# Mutating a nanobody against protein LFW35_00020

The target is the archaeal protein LFW35_00020: MRNIIKFLLESGLVGGAFSGKTGEYLVRLARWQIEERLGEKVAPPKKPEDSLLQKNMGAFVTLHAFKPRELRGCIGYIEPIMPLEKTVRECALHSAFGDSRFMPLEKSELSNTVVEVSVLTLPEIIEVKSPKEYLKKIEIGKDGLVLEAGHYRGVFLPQVPVEQKWNVEEYLCELCGKAGADADCWLAQDVKVYKFQTHIFSEEKPNGKVMKES

The starting nanobody, numbered sequentially along its chain, is: QVQLVESGGGLVQAGDSLRLSCAASGRSFIFYDMGWFRQALGKEREFVAVITALGGSTYYTDSVKGRFTISRDNAKNTVYLQMNSLKPEDTAVYYCARRDLFISGPMTSEENYHYWGQGTQVTVSS

Predicted structure:
């Protein structure tokens, strides 16, 4: 039995179909890569049998201090330019040691560091008959947005409107401004809005159980 | 490592047509906006056309609208510029460039195009 949904999931074109084992592996792989670089004697995580690991996919690795809770590094490749496994390994190293906002991670920080991996979906057009339909088809906290208004392009990741406490209308207005267009450009008939999601797997606590956020 | 290689330039007479090609190496061509820029002798490089990664929308500088058509073939990792009704003022080195679809800002600004070809000369005689 084959259908378009199964094909899209196998090709990596539709987000959301990661097994819990694959998500856990990616988080443990990210932590392991950082630990190895810091000279820790730790075994690599056991690789699951999942073809998605070899698919080209975009991803982010995010590091937080656990107590107090705060950002410690976040680097990603949004473009799916290399296999997901390699993307996660490289992003882990960059987030720990190459994020210019922070000093390189030190070995003593490992016990207070939480690792998170985000995998990105390909943006899909939001089909609307009128601009007001966007208000029903965009979900704050779930949907990242790409806007095209003429030659202007605006992009926000899904966490931005949550952090800013925007409703959907504010999200769209701010997205237009991010693109360099008028704040109300999303009301025009010739504007295109796309949505994408992230699939987020995070340690509950440093080196702890890996949870999928929904 | 990404490489962009333009071809199809040459010497033509006013009114003629010419088709430029840009072959892109590397993976994931479908995730990039592809643009053409040009630089006439003694002038700054200027935007000509872009075709977007999402949906294939096209945008042109005013002086080429209706005469030039940008297109892409994702199976061949190639972008094209069909140039019709060429004028002497179209004489320039034409550059292929690409930008990431997730970058905000105008697609007509060269500052967000991170990879550039070496250019191909187009000369239009009167």
């Amino acid at each position: 039995m084959r259908n378009i949904i199964k094909f899209l999931l196998e090709s990596g074109l539709v987000g959301g179909a990661f097994s819990g084992k694959t998500g856990e592996y990616l988080v443990r792989l990210a932590r392991w890569q950082i630990e190895e670089r810091l000279g820790e004697k730790v075994a690599p995580p056991k690789k699951p049998e999942d073809s998605l690991l070899q698919k080209n996919m975009g991803a982010f690795v995010t590091l937080h201090a656990f107590k107090p809770r705060e950002l410690r590094g976040c680097i990603g490749y949004i473009e799916p330019i290399m296999p997901l496994e390699k993307t996660v390994r490289e992003c882990a190293l960059h987030s720990a040691f190459g994020d210019s906002r922070f000093m390189p991670l030190e070995k003593s920080e490992l016990s207070n560091t939480v690792v998170e991996v985000s995998v990105l979906t390909l943006p899909e057009i939001i089909e609307v008959k009128s601009p007001k339909e966007y208000l029903k088809k965009i979900e704050i906290g779930k949907d990242g947005l790409v806007l095209e208004a003429g030659h202007y392009r605006g992009v926000f990741l899904p966490q931005v409107p949550v952090e800013q406490k925007w409703n959907v209308e504010e999200y769209l207005c701010e997205l237009c401004g991010k693109a360099g267009a008028d704040a109300d450009c999303w009301l025009a008939q010739d504007v295109k809005v796309y949505k994408f999601q992230t699939h987020i797997f995070s340690e509950e606590k440093p080196n702890g159980k890996v949870m999928k956020e929904s | 490592q990404v490489q962009l290689v333009e071809s199809g330039g040459g010497l033509v007479q006013a009114g003629d047509s010419l088709r430029l090609s840009c072959a892109a190496s590397g993976r994931s061509f479908i995730f990039y906006d592809m643009g053409w820029f040009r630089q006439a002798l003694g002038k700054e490089r200027e935007f000509v056309a872009v075709i977007t990664a999402l949906g294939g929308s096209t945008y042109y500088t005013d002086s080429v609208k209706g005469r030039f058509t940008i297109s892409r073939d994702n199976a061949k990792n190639t972008v094209y510029l069909q140039m019709n009704s060429l004028k002497p003022e179209d004489t320039a080195v034409y550059y292929c460039a690409r930008r990431d679809l997730f970058i905000s800002g105008p697609m007509t600004s060269e500052e967000n195009y991170h990879y550039w070809g070496q250019g191909t000369q187009v000369t239009v005689s009167s």

All structures and binding effects are computed rather than measured, and may be mistaken.

## CDR2 and its neighbouring loops

The first variant carries T52->N, S57->F and T108->L. In the starting binder, T52 rests against target E148, S57 hydrogen-bonds to target K192, and T108 touches target H151. What these mutations do is sharply reduce predicted binding. The variant cannot be placed reliably on the target, so its contacts are unknown, though phenylalanine cannot make serine's hydrogen bond. The starting sequence remains the working design.

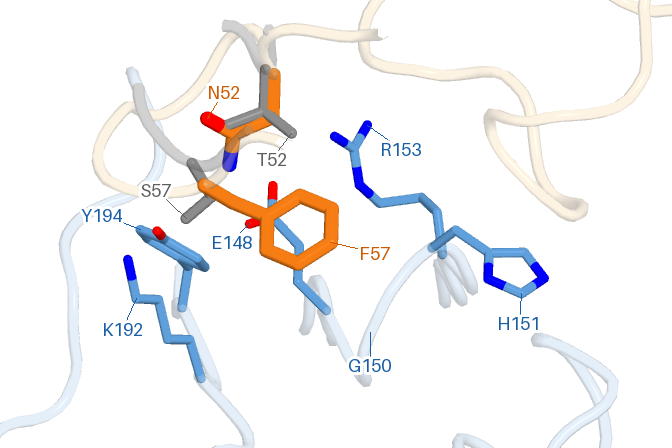
S57->F and T52->N overlaid on the earlier pose near target E148 and K192, with old side chains gray, new ones orange and target residues blue. These views use one predicted model apiece and draw its polar contacts as dashes; the description keeps to bonds found in a majority of the models.

Next come R27->Y, L54->Y and F102->Y. R27 grazes target N56, I81 and M82; L54 lies against target P123, V146 and Y194; and F102 meets target I78, P123 and F196. The combination makes for a much worse predicted binder. No dependable complex emerges, perhaps because these largely nonpolar sites accommodate tyrosine's size and hydroxyl poorly.

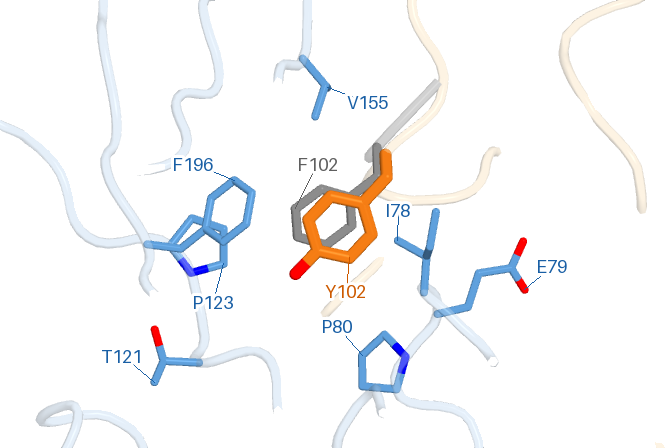
F102->Y among target I78, P123 and F196.

G55->S, D100->G and M107->L follow. G55 skims target Y194, D100 sits near the similarly charged target E79, and M107 touches target H151 and R153. This binder is predicted to outbind the working design and replaces it. S55 hydrogen-bonds to target E148 and contacts target K192, while L107 keeps a backbone bond to target H151. The new polar contact and relief of charge repulsion plausibly outweigh the hydrogen bonds lost from L54 to target Y194 and from S57 to target K192, although no mutation can be credited alone.

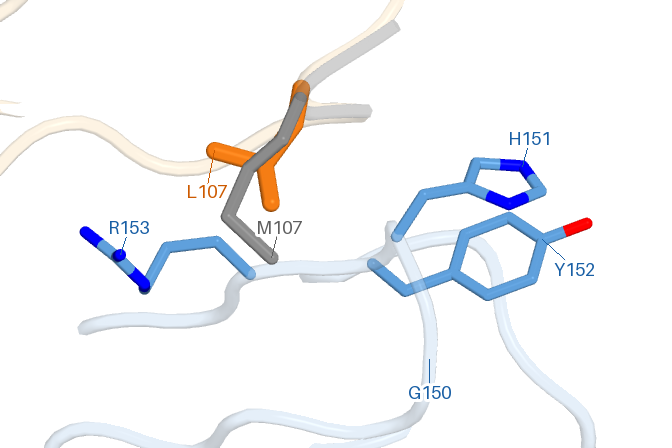
M107->L beside target H151 and R153.

## CDR1 and the CDR3 backbone

The new working design receives F31->V, G100->R and G105->L. F31 contacts target P80 and L122, G100 brushes target E79 and R153, and G105 bonds backbone to backbone with target R153. This variant will presumably bind far more weakly. Its placement is uncertain, but leucine may disturb the backbone pairing, and arginine may repel target R153.

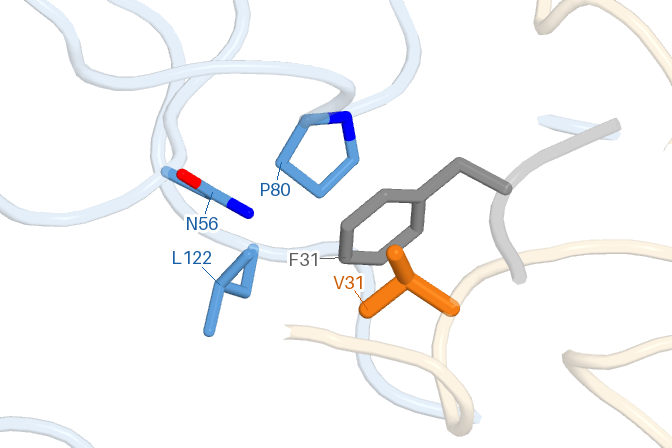
F31->V near target N56, P80 and L122.

S28->F, D33->E and T108->Q alter polar residues. S28 hydrogen-bonds to target N56 and the backbone of target P80, D33 forms a salt bridge with target R153, and T108 touches target H151. Predicted affinity turns out much lower, with no trustworthy geometry. Phenylalanine may crowd CDR1, and glutamate, though still acidic, may be too long for the salt bridge.

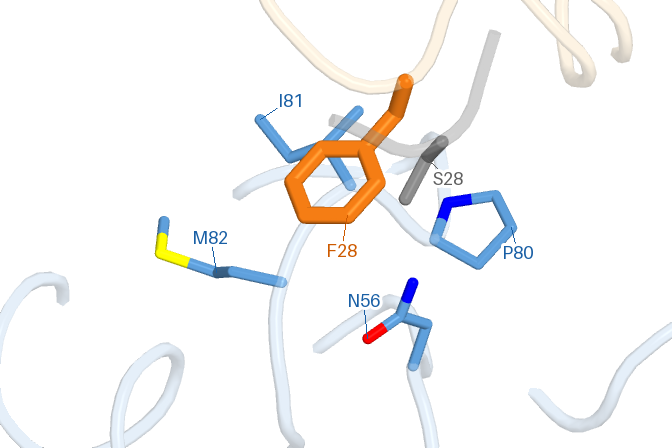
S28->F near target N56, P80 and I81.

Another variant combines S28->T, L101->F and S104->T. Besides its hydrogen bonds, S28 touches target I81; the L101 backbone bonds to target E79 and R153; and S104 bonds to the backbone of target V155. The set merits attention because it impairs modelled binding despite conservative chemistry. T28 loses its hydrogen bonds, F101 its bond to target E79, and F102 its contact with target V155, while T104 retains serine's contacts. These losses may add up.

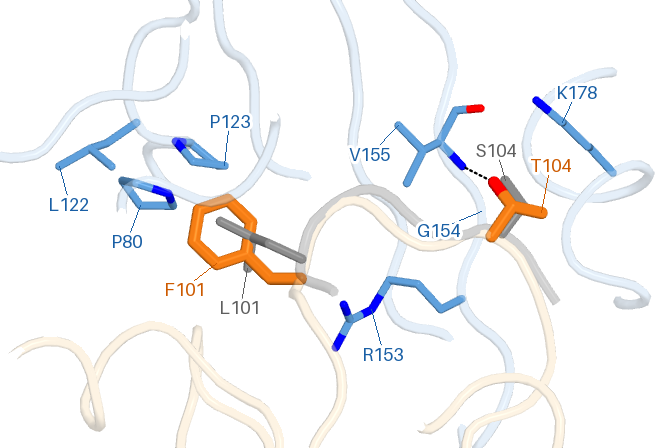
L101->F and S104->T near target P123, V155 and K178.

R27->G, I103->L and S104->I come next. R27 lightly touches target I81 and P83, I103 skims target R153 and V155, and S104 lies against target K178 while bonding to target V155. Their effect is a steep fall in predicted binding. No binding mode is established, but isoleucine lacks the hydroxyl that serine and threonine offer at position 104, a possible cause.

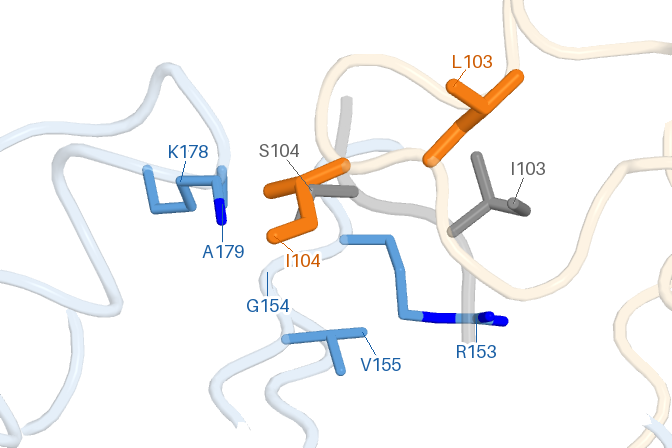
S104->I and I103->L overlaid on the earlier pose near target V155 and K178.

## Contacts along the target's strands and loops

L54->N, Y59->S and G100->M are introduced together. L54 covers target P123, V146 and Y194; Y59 lies along target G150 and H151, bonding to the former's backbone; and G100 grazes target E79 and R153. They make for a far poorer binder in the prediction. The new contacts are unresolved, but smaller polar residues at 54 and 59 probably sacrifice packing.

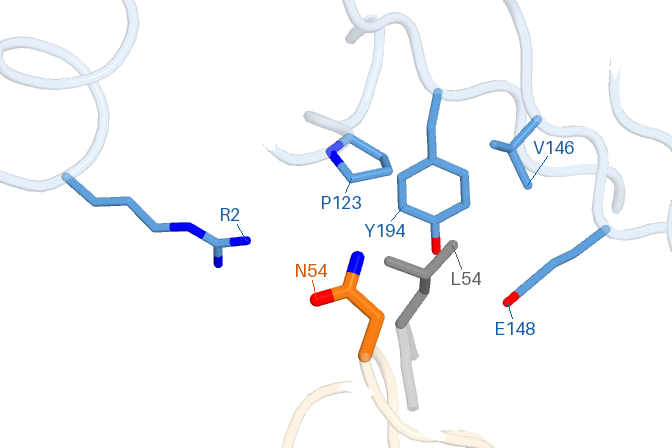
L54->N overlaid on the earlier pose near target P123, V146 and Y194.

With R27->M, S55->W and L107->P, the contacts concerned are R27's faint ones with target I81 and P83, S55's bond to target E148, and L107's backbone bond to target H151. The binder is expected to underperform the working design by a wide margin and finds no convincing position. Proline lacks a backbone amide hydrogen and tryptophan is bulky, so either could disrupt these bonds.

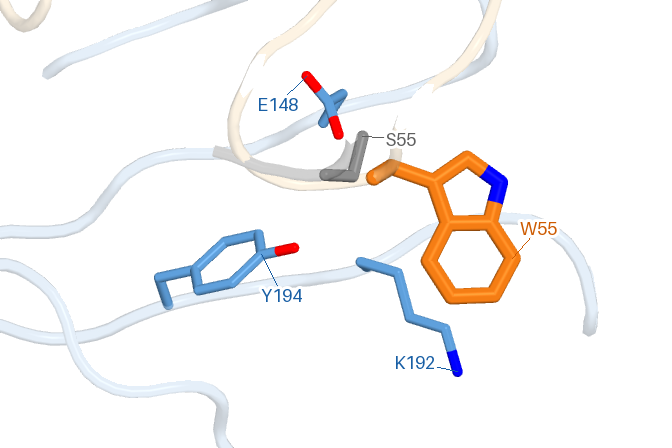
S55->W near target E148, K192 and Y194.

S28->D, L101->F and I103->F revisit S28's bonds to target N56 and P80, L101's contact with target P123, and I103's slight contact with target R153 and V155. This variant will presumably bind on par with the working design, which is retained. D28 touches target I81 without hydrogen bonds, F101 again loses the bond to target E79, F103 stays peripheral, and F102 trades target V155 for V146. Similar losses accompanied weaker predicted binding in the earlier F101 variant, so the contacts do not clearly explain the difference.

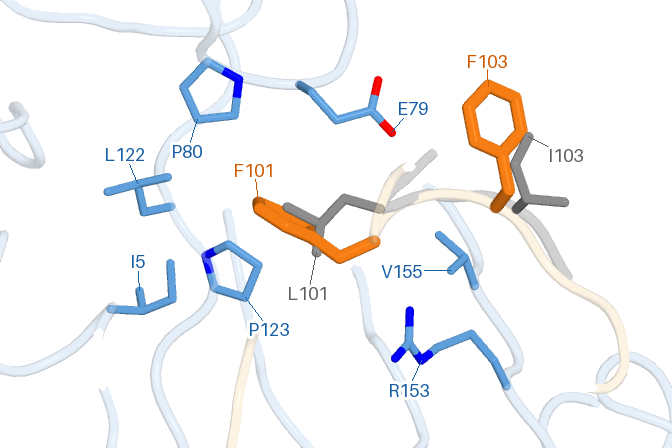
L101->F and I103->F near target E79, P123 and V155.

The next mutations are T52->R, L101->Y and I103->L. T52 brushes target E148 and R153, L101 rests against target P123, and I103 skims target V155. Computed affinity turns out far lower, and the arrangement is uncertain. Arginine may repel target R153; since phenylalanine can be tolerated at 101, an aromatic ring alone seems an insufficient explanation.

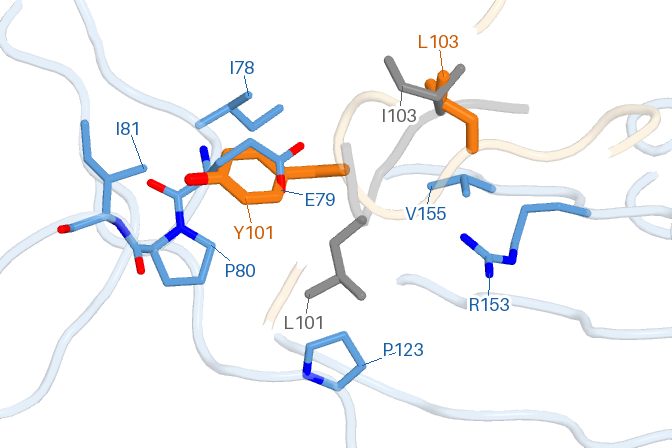
L101->Y and I103->L overlaid on the earlier pose near target P123 and R153.

S28->D, L54->E and Y59->V change the residues facing target N56, V146 and H151, respectively. The combination is instructive because it severely impairs predicted binding. No reliable structure shows why, but burying a carboxylate on leucine's nonpolar patch would probably be costly.

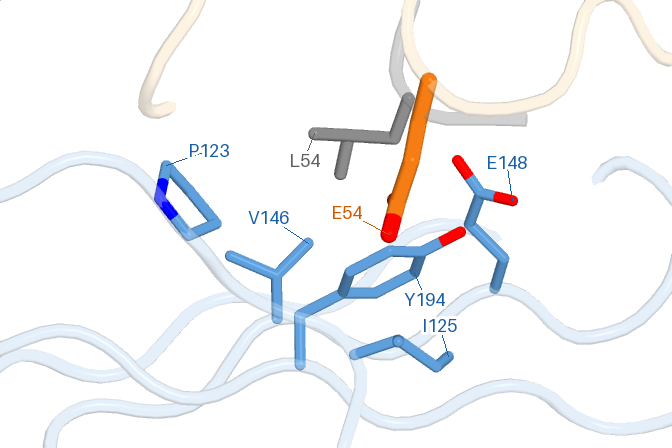
L54->E overlaid on the earlier pose near target P123, V146 and Y194.

The same positions, with the same original contacts, then receive S28->N, L54->Y and Y59->N. What this does is greatly weaken modelled binding. The complex is again poorly defined. Tyrosine may fit badly at 54, or removing the ring at 59 may cost packing against target G150 and H151.

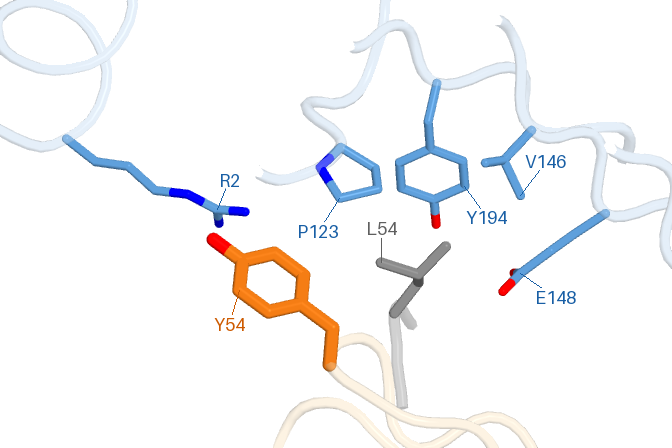
L54->Y overlaid on the earlier pose near target V146 and Y194.

L54->R, S55->Y and I103->M replace the leucine against target V146, the serine bonded to target E148, and the isoleucine grazing target V155. Against the target, they make for a much weaker predicted binder, with no credible placement. Every variant replacing L54 fares very poorly, suggesting a need for aliphatic packing there, although other mutations always accompany it.

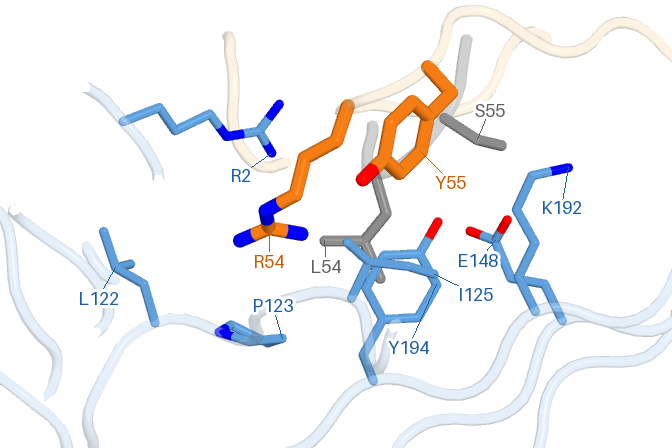
L54->R and S55->Y overlaid on the earlier pose near target E148 and Y194.

## Around target P80 and along CDR3

F31->M, L101->K and G105->I affect the ring against target P80 and L122, the leucine against target P123, and the glycine paired with target R153. The binder is predicted to fall far short of the working design. Its contacts cannot be assigned, but lysine may bring charge into nonpolar surroundings, and isoleucine may obstruct the close backbone approach that glycine allows.

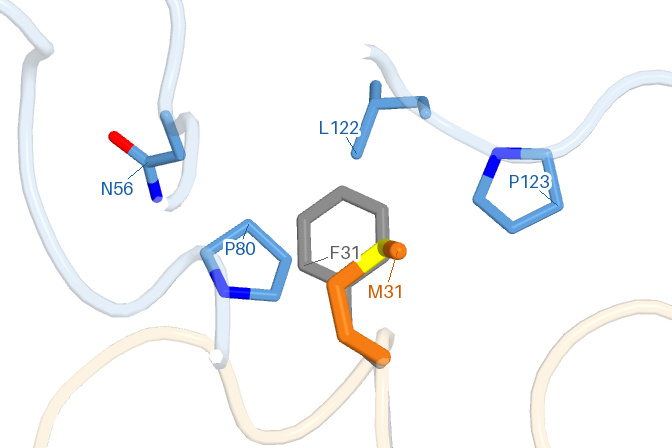
F31->M overlaid on the earlier pose near target P80 and L122.

F31->W, P106->N and L107->P follow. F31 touches target P80 and L122, P106 lies against target Y152, and L107 pairs with the backbone of target H151. This variant will presumably bind much less well, and its orientation is unsettled. Proline at 107 may again break the pairing, though an oversized ring at 31 could also contribute.

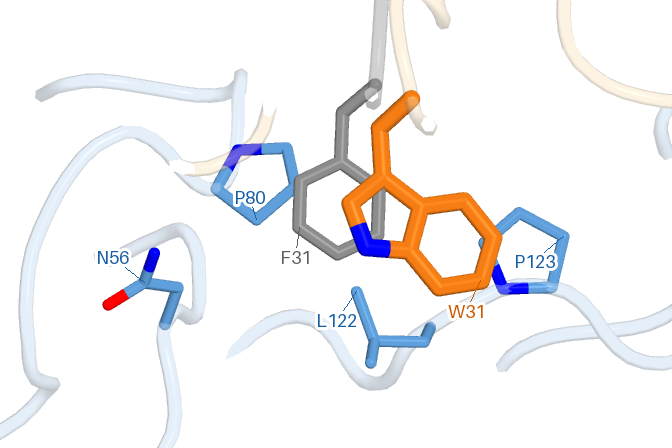
F31->W near target N56, P80 and L122.

F31->Y, Y32->F and L101->I alter residues resting against target P80, E79 and P123, respectively. Predicted affinity turns out higher, and this variant becomes the working design. Y31 additionally reaches target N56, F32 target I81, and I101 target P80, with the backbone bonds at 101 intact. F102 also gains contact with target E79. Broader packing from the combined mutations apparently outweighs the loss of S28's hydrogen bonds and of P106's contact with target Y152.

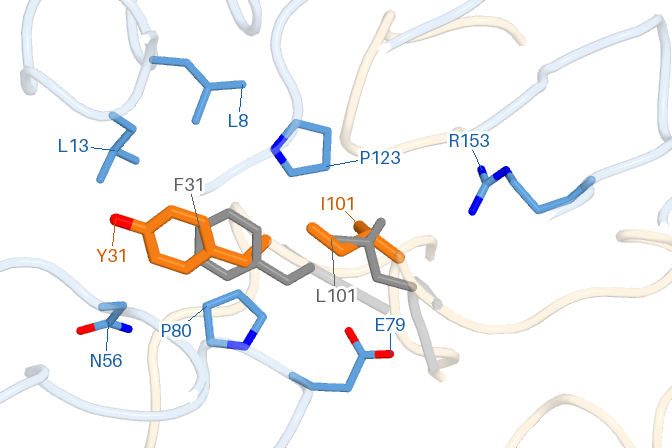
L101->I and F31->Y near target N56, P80 and P123.

That design receives I101->P, S104->R and L107->F. The I101 backbone bonds to target E79 and R153, S104 bonds to target V155 beside target K178, and L107 pairs with target H151. The set is informative because it strongly impairs computed binding. Without a dependable complex the reasons are tentative: proline cannot donate a backbone hydrogen bond, and arginine may repel target K178.

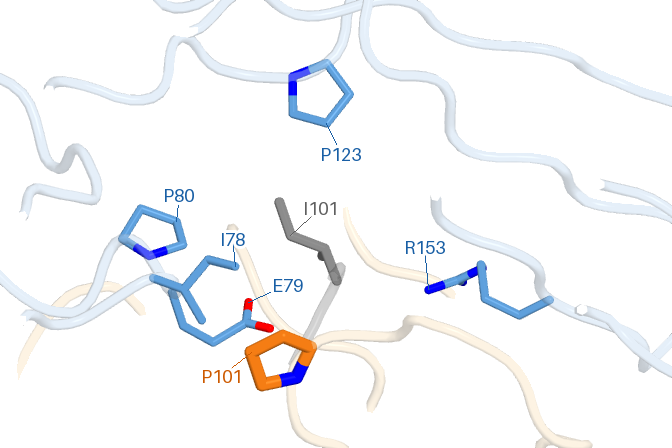
I101->P overlaid on the earlier pose near target E79, P80 and R153.

## The interface as a whole

The best design carries F31->Y, Y32->F, G55->S, D100->G, L101->I and M107->L. Its interface is confidently modelled, and it is predicted to bind far better than the starting nanobody.

Its sequence is: QVQLVESGGGLVQAGDSLRLSCAASGRSFIYFDMGWFRQALGKEREFVAVITALSGSTYYTDSVKGRFTISRDNAKNTVYLQMNSLKPEDTAVYYCARRGIFISGPLTSEENYHYWGQGTQVTVSS

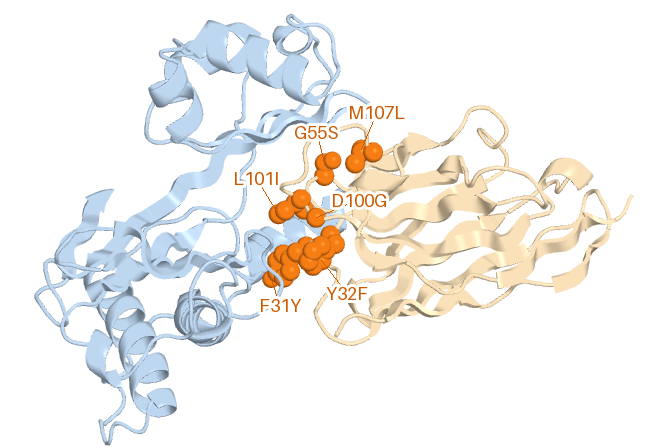
The final complex, with the target pale blue, the binder pale orange and side chains that differ from the start as orange spheres.

The predictions favor a largely nonpolar centre. Binder F102 lies among target I78, P80, L120, P123, V155 and F196, with aliphatic I101 beside it. L54 covers target P123, V146 and Y194, and aromatic Y31 and F32 meet the target loop around P80.

Around this centre they favor short polar side chains: D33 for target R153, S55 for target E148, and S104 for the backbone of target V155. Y59 supplies both a ring and a hydrogen bond at target G150, while G105 and L107 pair with the target backbone at R153 and H151.

Because mutations always come in groups, advice on single positions remains inference. The predictions argue against an acid at 100 near target E79, charged, polar or bulkier replacements for L54, large side chains at 55, 104 and 105, and proline at 101 or 107. They favor modest changes that extend packing while preserving CDR3's backbone hydrogen bonds.